# Mutating a minibinder against a pyridoxamine 5'-phosphate oxidase domain protein

The surface this binder covers is made of several strands, the end of a helix and the loops around them, with aromatic and aliphatic side chains among polar and charged ones. It belongs to a pyridoxamine 5'-phosphate oxidase N-terminal domain-containing protein from Micromonosporaceae.

Target sequence: MATWTAFAAATPWLASSIRALLHQYGPGMGYLATVRADGGPRVHPVSPIVTDEGLYCFVIDSPKRRDLERDGRYALHAFPAEDSDVEAYVSGRAHPVTSIATVERLVRLHRAAPTVDWRLYELTVESALLHRHEAGAYPTTWRDTSADRNGPTHDSRPRKPFLQLVAA

The 63-residue binder meets it with an N-terminal loop and helices 1 and 3.

Starting design: LESGPVLSEPEATLFYIDHIGSKEKFRKFVKEHFPDKVEERDGDFYQTARVLGRIIDAYLESQ

Folding the sequences together gives this model.
Amino acid sequence: MATWTAFAAATPWLASSIRALLHQYGPGMGYLATVRADGGPRVHPVSPIVTDEGLYCFVIDSPKRRDLERDGRYALHAFPAEDSDVEAYVSGRAHPVTSIATVERLVRLHRAAPTVDWRLYELTVESALLHRHEAGAYPTTWRDTSADRNGPTHDSRPRKPFLQLVAA
Amino acid sequence: LESGPVLSEPEATLFYIDHIGSKEKFRKFVKEHFPDKVEERDGDFYQTARVLGRIIDAYLESQ
Repeated sequence: MATWTAFAAATPWLASSIRALLHQYGPGMGYLATVRADGGPRVHPVSPIVTDEGLYCFVIDSPKRRDLERDGRYALHAFPAEDSDVEAYVSGRAHPVTSIATVERLVRLHRAAPTVDWRLYELTVESALLHRHEAGAYPTTWRDTSADRNGPTHDSRPRKPFLQLVAA
Repeated sequence: LESGPVLSEPEATLFYIDHIGSKEKFRKFVKEHFPDKVEERDGDFYQTARVLGRIIDAYLESQ
């Protein structure tokens, strides 16, 4: 499980591309998927904050925060690029920020109001994808640690094994 | 054309400013400093994500 900083150090081009896409309009804009109590998905808009130290979100009192308190798994999909066919997302785990200094700094920079019931979450990166559709249909992928240390994969999924496995 | 999806004021709140509190302060700021940058319809304003992003950055700096 990598901080955004560790992710960016491991794959600078991919991280900078995703950061630019998340912030293509200035403030962060994307969709966050969380896991409901029944295991089903929930998707909701969010303003991610990419900094040199990490990837963060302020999360108000809401169904998505209750999801994250129970199960930290998330996926964050960027809004599509407007001048190219680029899609990107990251996934990993979200957890509350406990560093008082980090919370105070981000509260000041982003004007989080003390009268709003928000919590600051840090989003660690376990996997990432960027797909440029014009370049032959293969996404650039990255996965944290031992399974995927050889750089981007070209065509991991789906090879369609289920259609070929429906044999007598 | 070059500016991203058109967002309503409620949508902009959901994406950008949910944690900063009163929408009334933001709405007043927009009407006071950027009245010609938004289209008003049925009490909400509309603009592209890029223009709204710039307005929100200016709002945060003014606070």

All structures here are computer models, and the effects on binding are predicted from them, not measured. Each round mutates the working design, the best so far.

## Round 1: Ala49→Ser

Ala49→Ser ranks worse and is set aside. The alanine, in helix 3, rests against target Tyr25, while the serine variant cannot be placed reliably. A hydroxyl may suit this small nonpolar contact poorly.

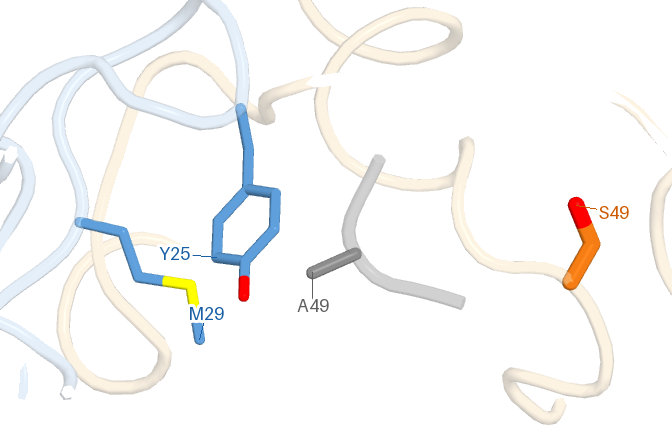
Ala49→Ser is overlaid on the earlier pose, with the old side chain gray, the new one orange and target Tyr25 and Met29 blue. These views use one predicted model apiece and draw its polar contacts as dashes; the discussion ignores those that don't recur across predictions.

## Round 2: Phe15→Ala

Phe15→Ala is predicted to be damaging. In helix 1, phenylalanine covers target Met29, Tyr31 and Pro45, and its backbone hydrogen-bonds to target Ser47. Alanine yields no dependable pose, plausibly because a methyl group cannot fill this hydrophobic patch. Phenylalanine stays.

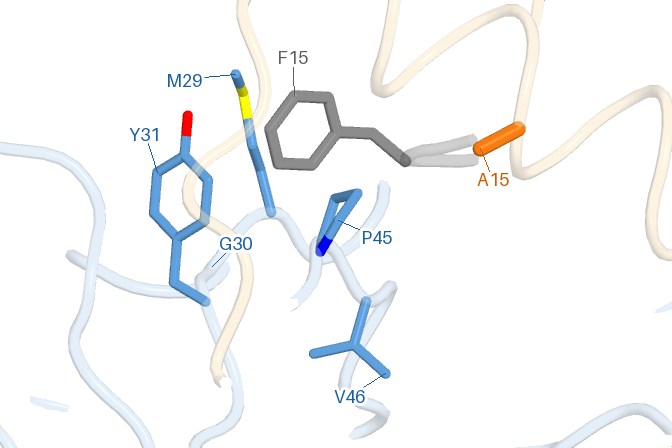
Phe15→Ala is overlaid on the earlier pose beside target Met29, Tyr31 and Pro45.

## Round 3: Leu60→His

With Leu60→His, predicted affinity is far higher, and this variant becomes the working design. Both residues lie against target Arg111 from helix 3 and hydrogen-bond to it through their backbone, so local contacts do not explain the gain.

The whole binder shifts, however. Its Ser3 gains a hydrogen bond to target Glu82, and its Pro5 reaches target Pro80. Binder Asp18 leaves target Ile60, and binder His19 lets go of target Phe58 and the His110 backbone. The benefit may come from this new seating.

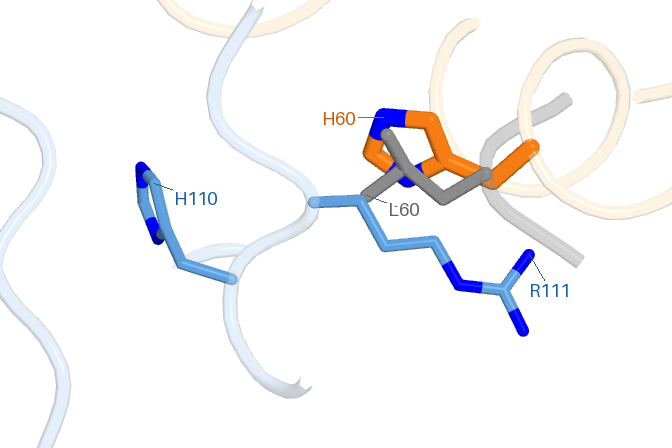
Leu60→His is shown with target His110 and Arg111.

## Round 4: His19→Phe

His19→Phe ranks worse and is dropped. Either ring touches target Pro27 and His110 from helix 1, but histidine hydrogen-bonds to target Ser47, which phenylalanine only presses against. Binder Asp18 also loses its bond to target His110. The site seems to need a polar ring.

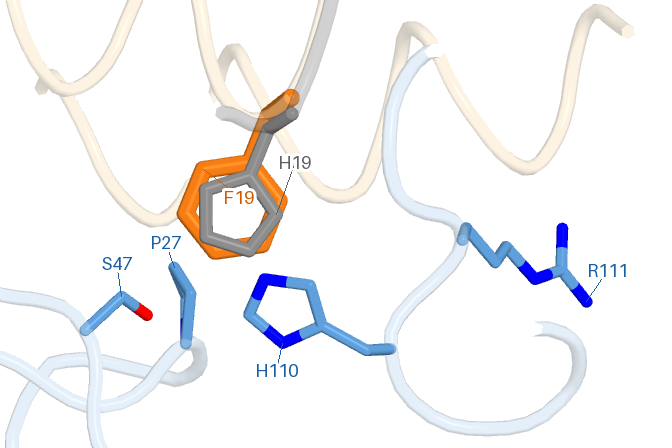
His19→Phe appears among target Pro27, Ser47, His110 and Arg111.

## Round 5: Asp18→Leu

Asp18→Leu is predicted to be tolerated, with no clear gain, so aspartate stays. This helix 1 position trades a hydrogen bond to target His110 for packing against target Phe58 and Trp118, keeping its backbone bond to target Ala113. With other contacts both gained and lost, the exchanges appear to cancel.

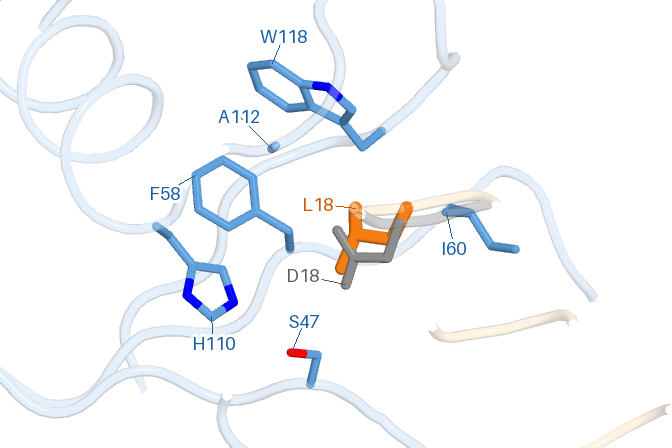
Asp18→Leu is shown with target Phe58, His110 and Trp118.

## Round 6: Asp18→Ala

Predicted affinity is lower for Asp18→Ala, which is not kept. The backbone bond to target Ala113 survives, but the bond to target His110 goes. Unlike leucine, alanine adds no packing in return, which probably accounts for the difference.

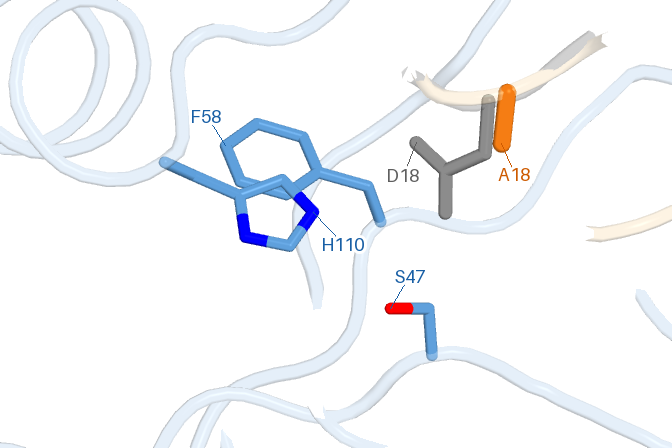
Asp18→Ala appears near target Ser47, Phe58 and His110.

## Round 7: Leu14→Asp

Leu14→Asp is predicted to be advantageous and joins His60 in the working design. Leucine, in helix 1, contacts target Pro45 and Val46. Aspartate instead meets target Ile60 and forms a salt bridge with target Lys64. Pairing opposite charges may outweigh the lost hydrophobic contact.

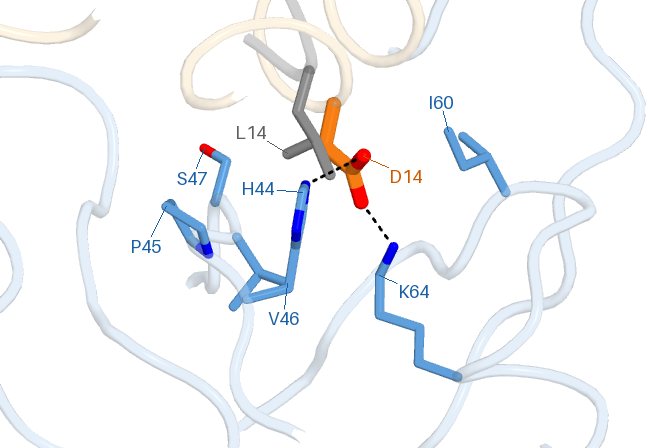
Leu14→Asp is shown with target Pro45, Val46, Ile60 and Lys64.

## Round 8: Asp14→Ser

Asp14→Ser ranks worse, leaving aspartate in place. Serine hydrogen-bonds to the backbone of target Pro45 but gives up target Ile60 and Lys64. Since both neutral residues trail aspartate, negative charge seems useful here.

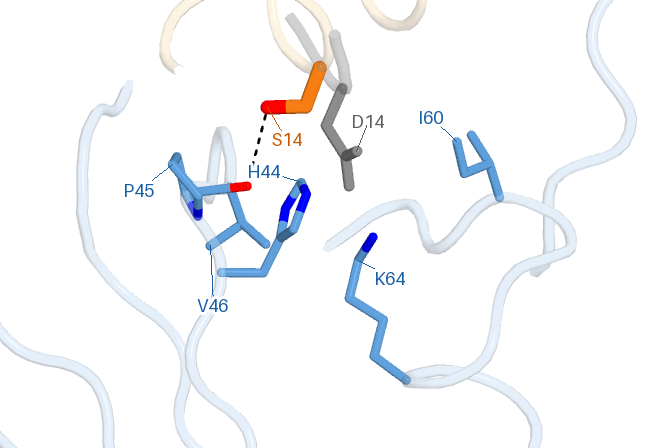
Asp14→Ser appears beside target Pro45, Ile60 and Lys64.

## Round 9: His60→Asn

His60→Asn lowers predicted affinity and is discarded. Asparagine still leans on target Arg111 and even restores a backbone hydrogen bond to it that the working design now lacks. The contacts leave this result unexplained.

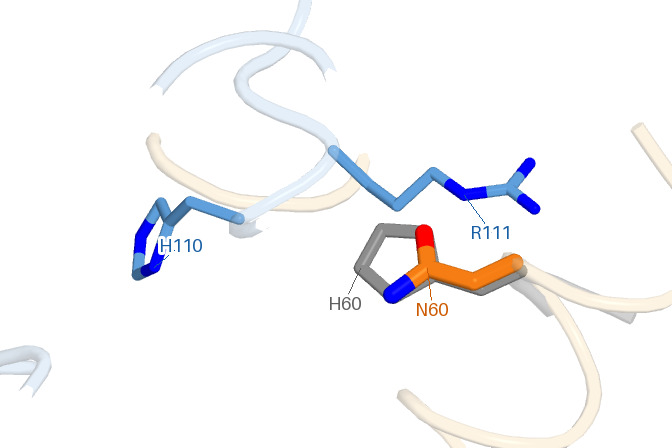
His60→Asn is drawn with target His110 and Arg111.

## Round 10: Leu52→Asp

Leu52→Asp is predicted to be severely damaging, so leucine stays. It sits against target Met29 from helix 3, whereas the aspartate variant has no trustworthy placement. Burying a charge beside methionine is probably costly, and aspartate may also weaken the helix.

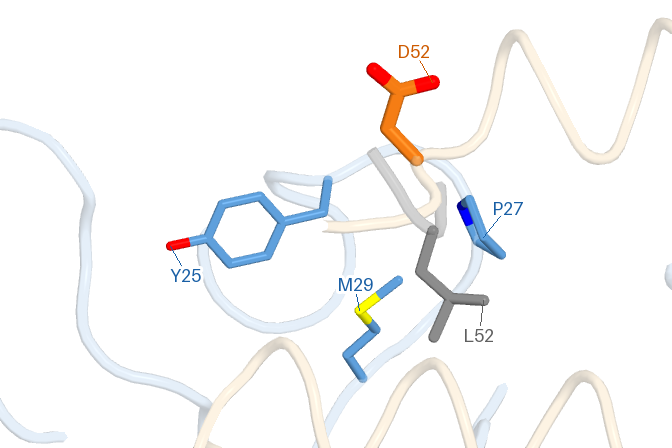
Leu52→Asp is overlaid on the earlier pose near target Tyr25, Pro27 and Met29.

## Round 11: His60→Tyr

His60→Tyr ranks worse. Tyrosine keeps contact with target Arg111 and adds a hydrogen bond to the backbone of target His110, while binder Asp14 reaches target His44. These additions do not explain the decline. Histidine remains, perhaps fitting best in size and polarity together.

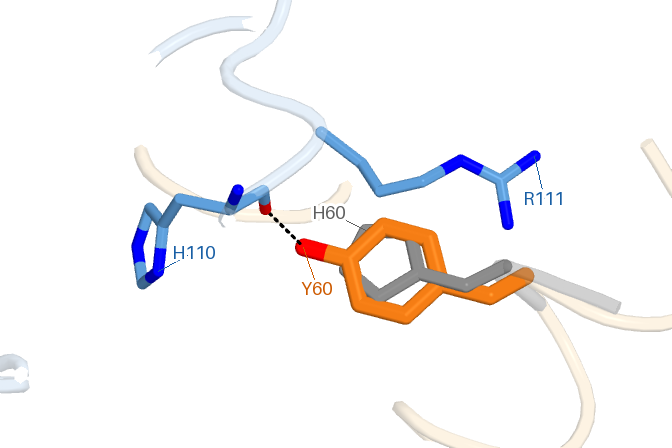
His60→Tyr appears beside target His110 and Arg111.

## Round 12: Leu7→Gln

Predicted affinity is lower with Leu7→Gln, and leucine is retained. It touches target Phe79 from the N-terminal loop, while glutamine finds no lasting partner. Binder Ser3 also loses target Glu82, and binder Pro5 loses target Phe79, suggesting that leucine anchors the loop.

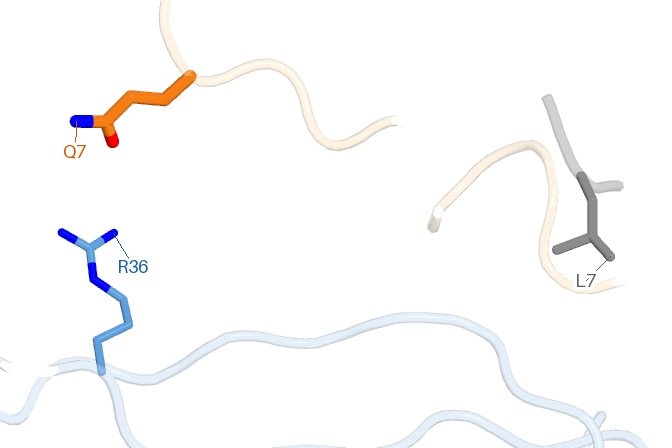
Leu7→Gln is shown near target Arg36, with the old binder overlaid on the new pose.

## Round 13: Gly53→Pro

Gly53→Pro ranks far worse and is rejected. Glycine only grazes target Tyr25, Pro27 and Met29, and the proline variant gives no reliable complex. Proline lacks the backbone amide hydrogen that a helix uses, so it probably distorts helix 3.

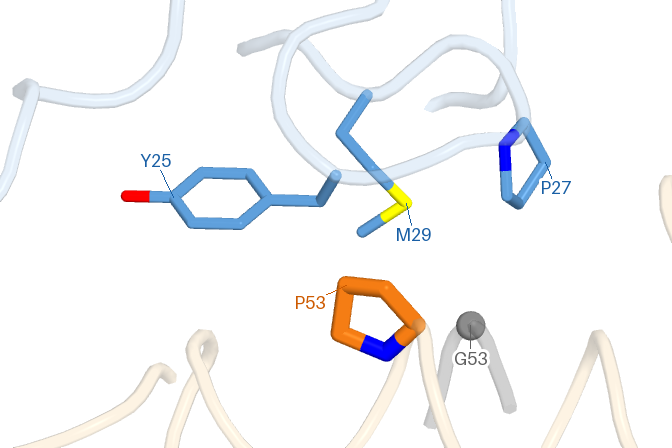
Gly53→Pro is drawn with target Tyr25, Pro27 and Met29.

## Round 14: Phe15→Ile

Phe15→Ile gives higher predicted affinity and enters the working design. Isoleucine keeps target Met29, Pro45 and Phe79 but releases Val46 and Ser47. Binder Glu11 and Asp14 now reach target Pro45, although Asp14 loses target Ile60 and the Lys64 salt bridge, so that bridge appears dispensable here. A side chain between alanine and phenylalanine in size may fill the patch while letting helix 1 settle.

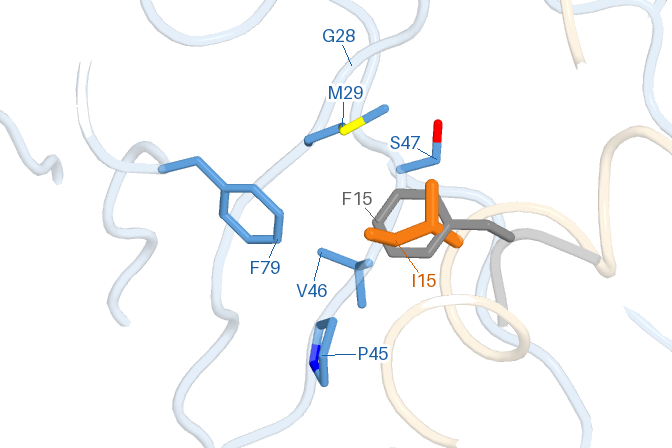
Phe15→Ile appears among target Met29, Pro45, Val46, Ser47 and Phe79.

## Round 15: Ile20→Val

Ile20→Val leaves predicted affinity about unchanged, and isoleucine stays. Either residue merely brushes target Ala113 from helix 1, so removing one carbon probably costs the interface little.

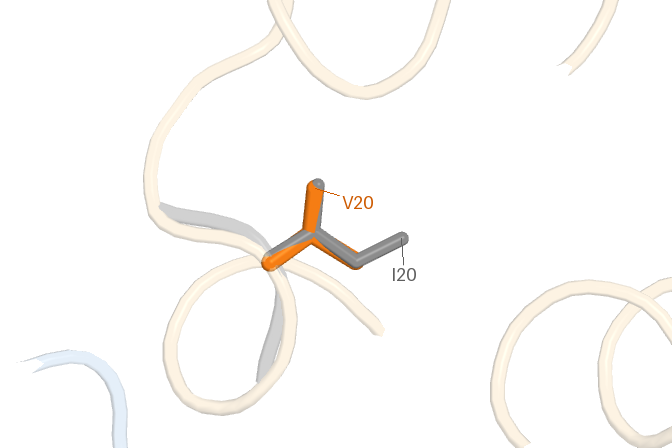
Ile20→Val is shown with no target residue close enough to draw.

## Round 16: Gly53→Phe

Gly53→Phe is predicted to be highly damaging and is not adopted. Where glycine hardly made contact, the ring presses on target Tyr25, Gly26 and Pro27. Binder Asp14 gains contacts, but binder Ser3, Pro5 and Glu11 lose packing against target Glu82, Pro80 and Pro45, respectively. The bulk may lever the binder out of position.

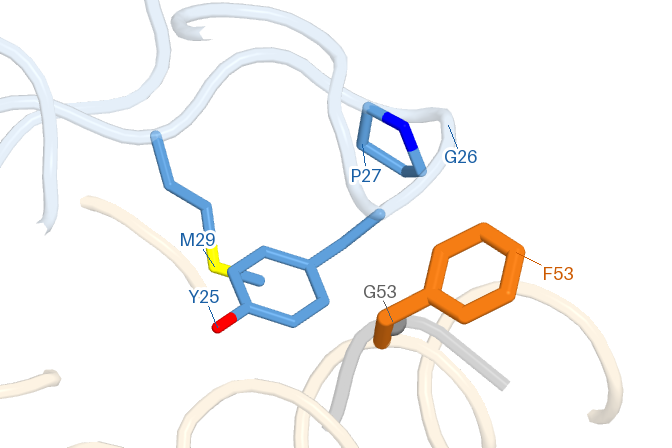
Gly53→Phe appears with target Tyr25, Gly26, Pro27 and Met29.

## Round 17: Asp18→His

Asp18→His ranks worse, so aspartate is kept. Aspartate by now touches target Phe58 as well as bonding to target Ala113. Histidine preserves both contacts and adds a hydrogen bond to the Phe58 backbone. Binder Ser3 loses its bond to target Glu82, which may contribute, but the local contacts offer no explanation.

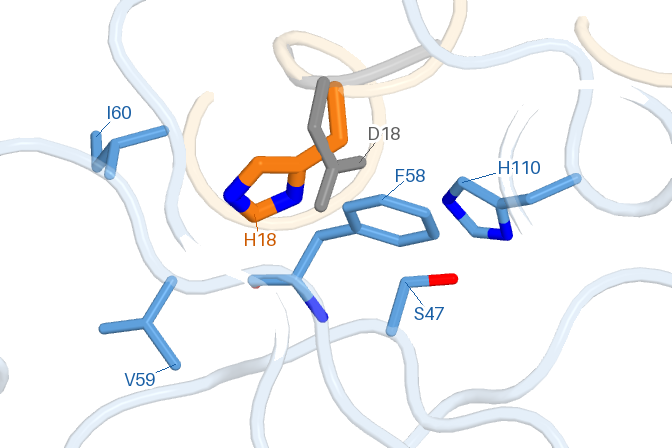
Asp18→His is shown near target Ser47, Phe58, Ile60 and His110.

## Round 18: Gly53→Leu

Predicted affinity is far lower with Gly53→Leu, and glycine remains. Leucine turns glancing contacts with target Tyr25, Pro27 and Met29 into firm ones. Despite some gains elsewhere, binder Glu11 and Asp14 leave target Pro45, and binder Ile15 leaves target Phe79. All three replacements suggest that helix 3 passes too close to the target to fit a sizeable side chain here.

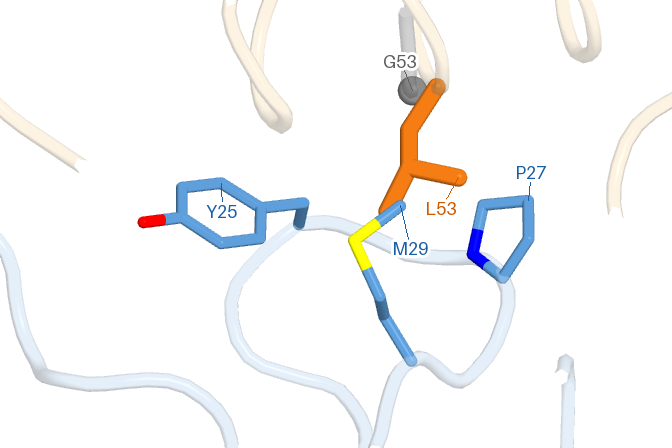
Gly53→Leu is drawn beside target Tyr25, Pro27 and Met29.

## The final design and what the target favors

The best design carries Leu14→Asp, Phe15→Ile and Leu60→His. It ranks far better than the start, and its interface is modelled with confidence.

Final sequence: LESGPVLSEPEATDIYIDHIGSKEKFRKFVKEHFPDKVEERDGDFYQTARVLGRIIDAYHESQ

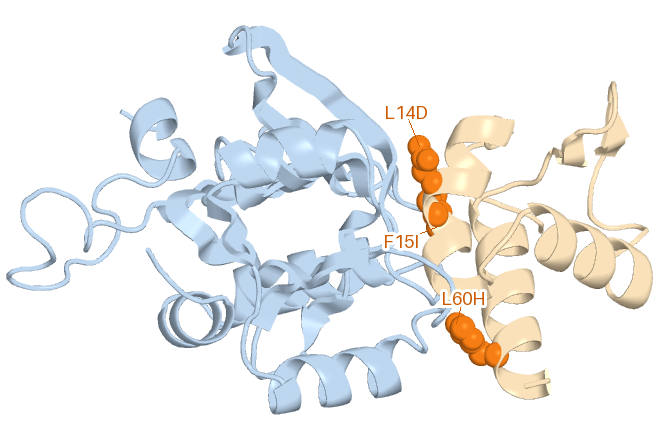
The final complex shows the target in pale blue, the binder in pale orange and the side chains from Leu14→Asp, Phe15→Ile and Leu60→His as orange spheres.

The predictions favor nonpolar side chains over target Met29, Pro45 and Phe79, supplied by binder Leu7, Ile15 and Leu52. Facing the target loop around Tyr25 and Pro27, they favor the binder's small Ala49 and Gly53.

Polar residues surround this center. Binder His19 hydrogen-bonds to target Ser47 and His110, and binder His60, the source of the largest predicted gain, lies against target Arg111. Binder position 14 prefers aspartate, position 18 accepts aspartate or leucine, and position 20 accepts isoleucine or valine. Binder Ser3 and Arg50 engage target Glu82, though neither is tested by mutation.

The predictions argue against polar replacements at binder positions 7, 49 and 52, trimming 15 or 18 to alanine, a nonpolar ring at 19, and bulk or proline at 53. They favor side chains that fit the binder's overall seating, since added local contacts often accompany a worse ranking.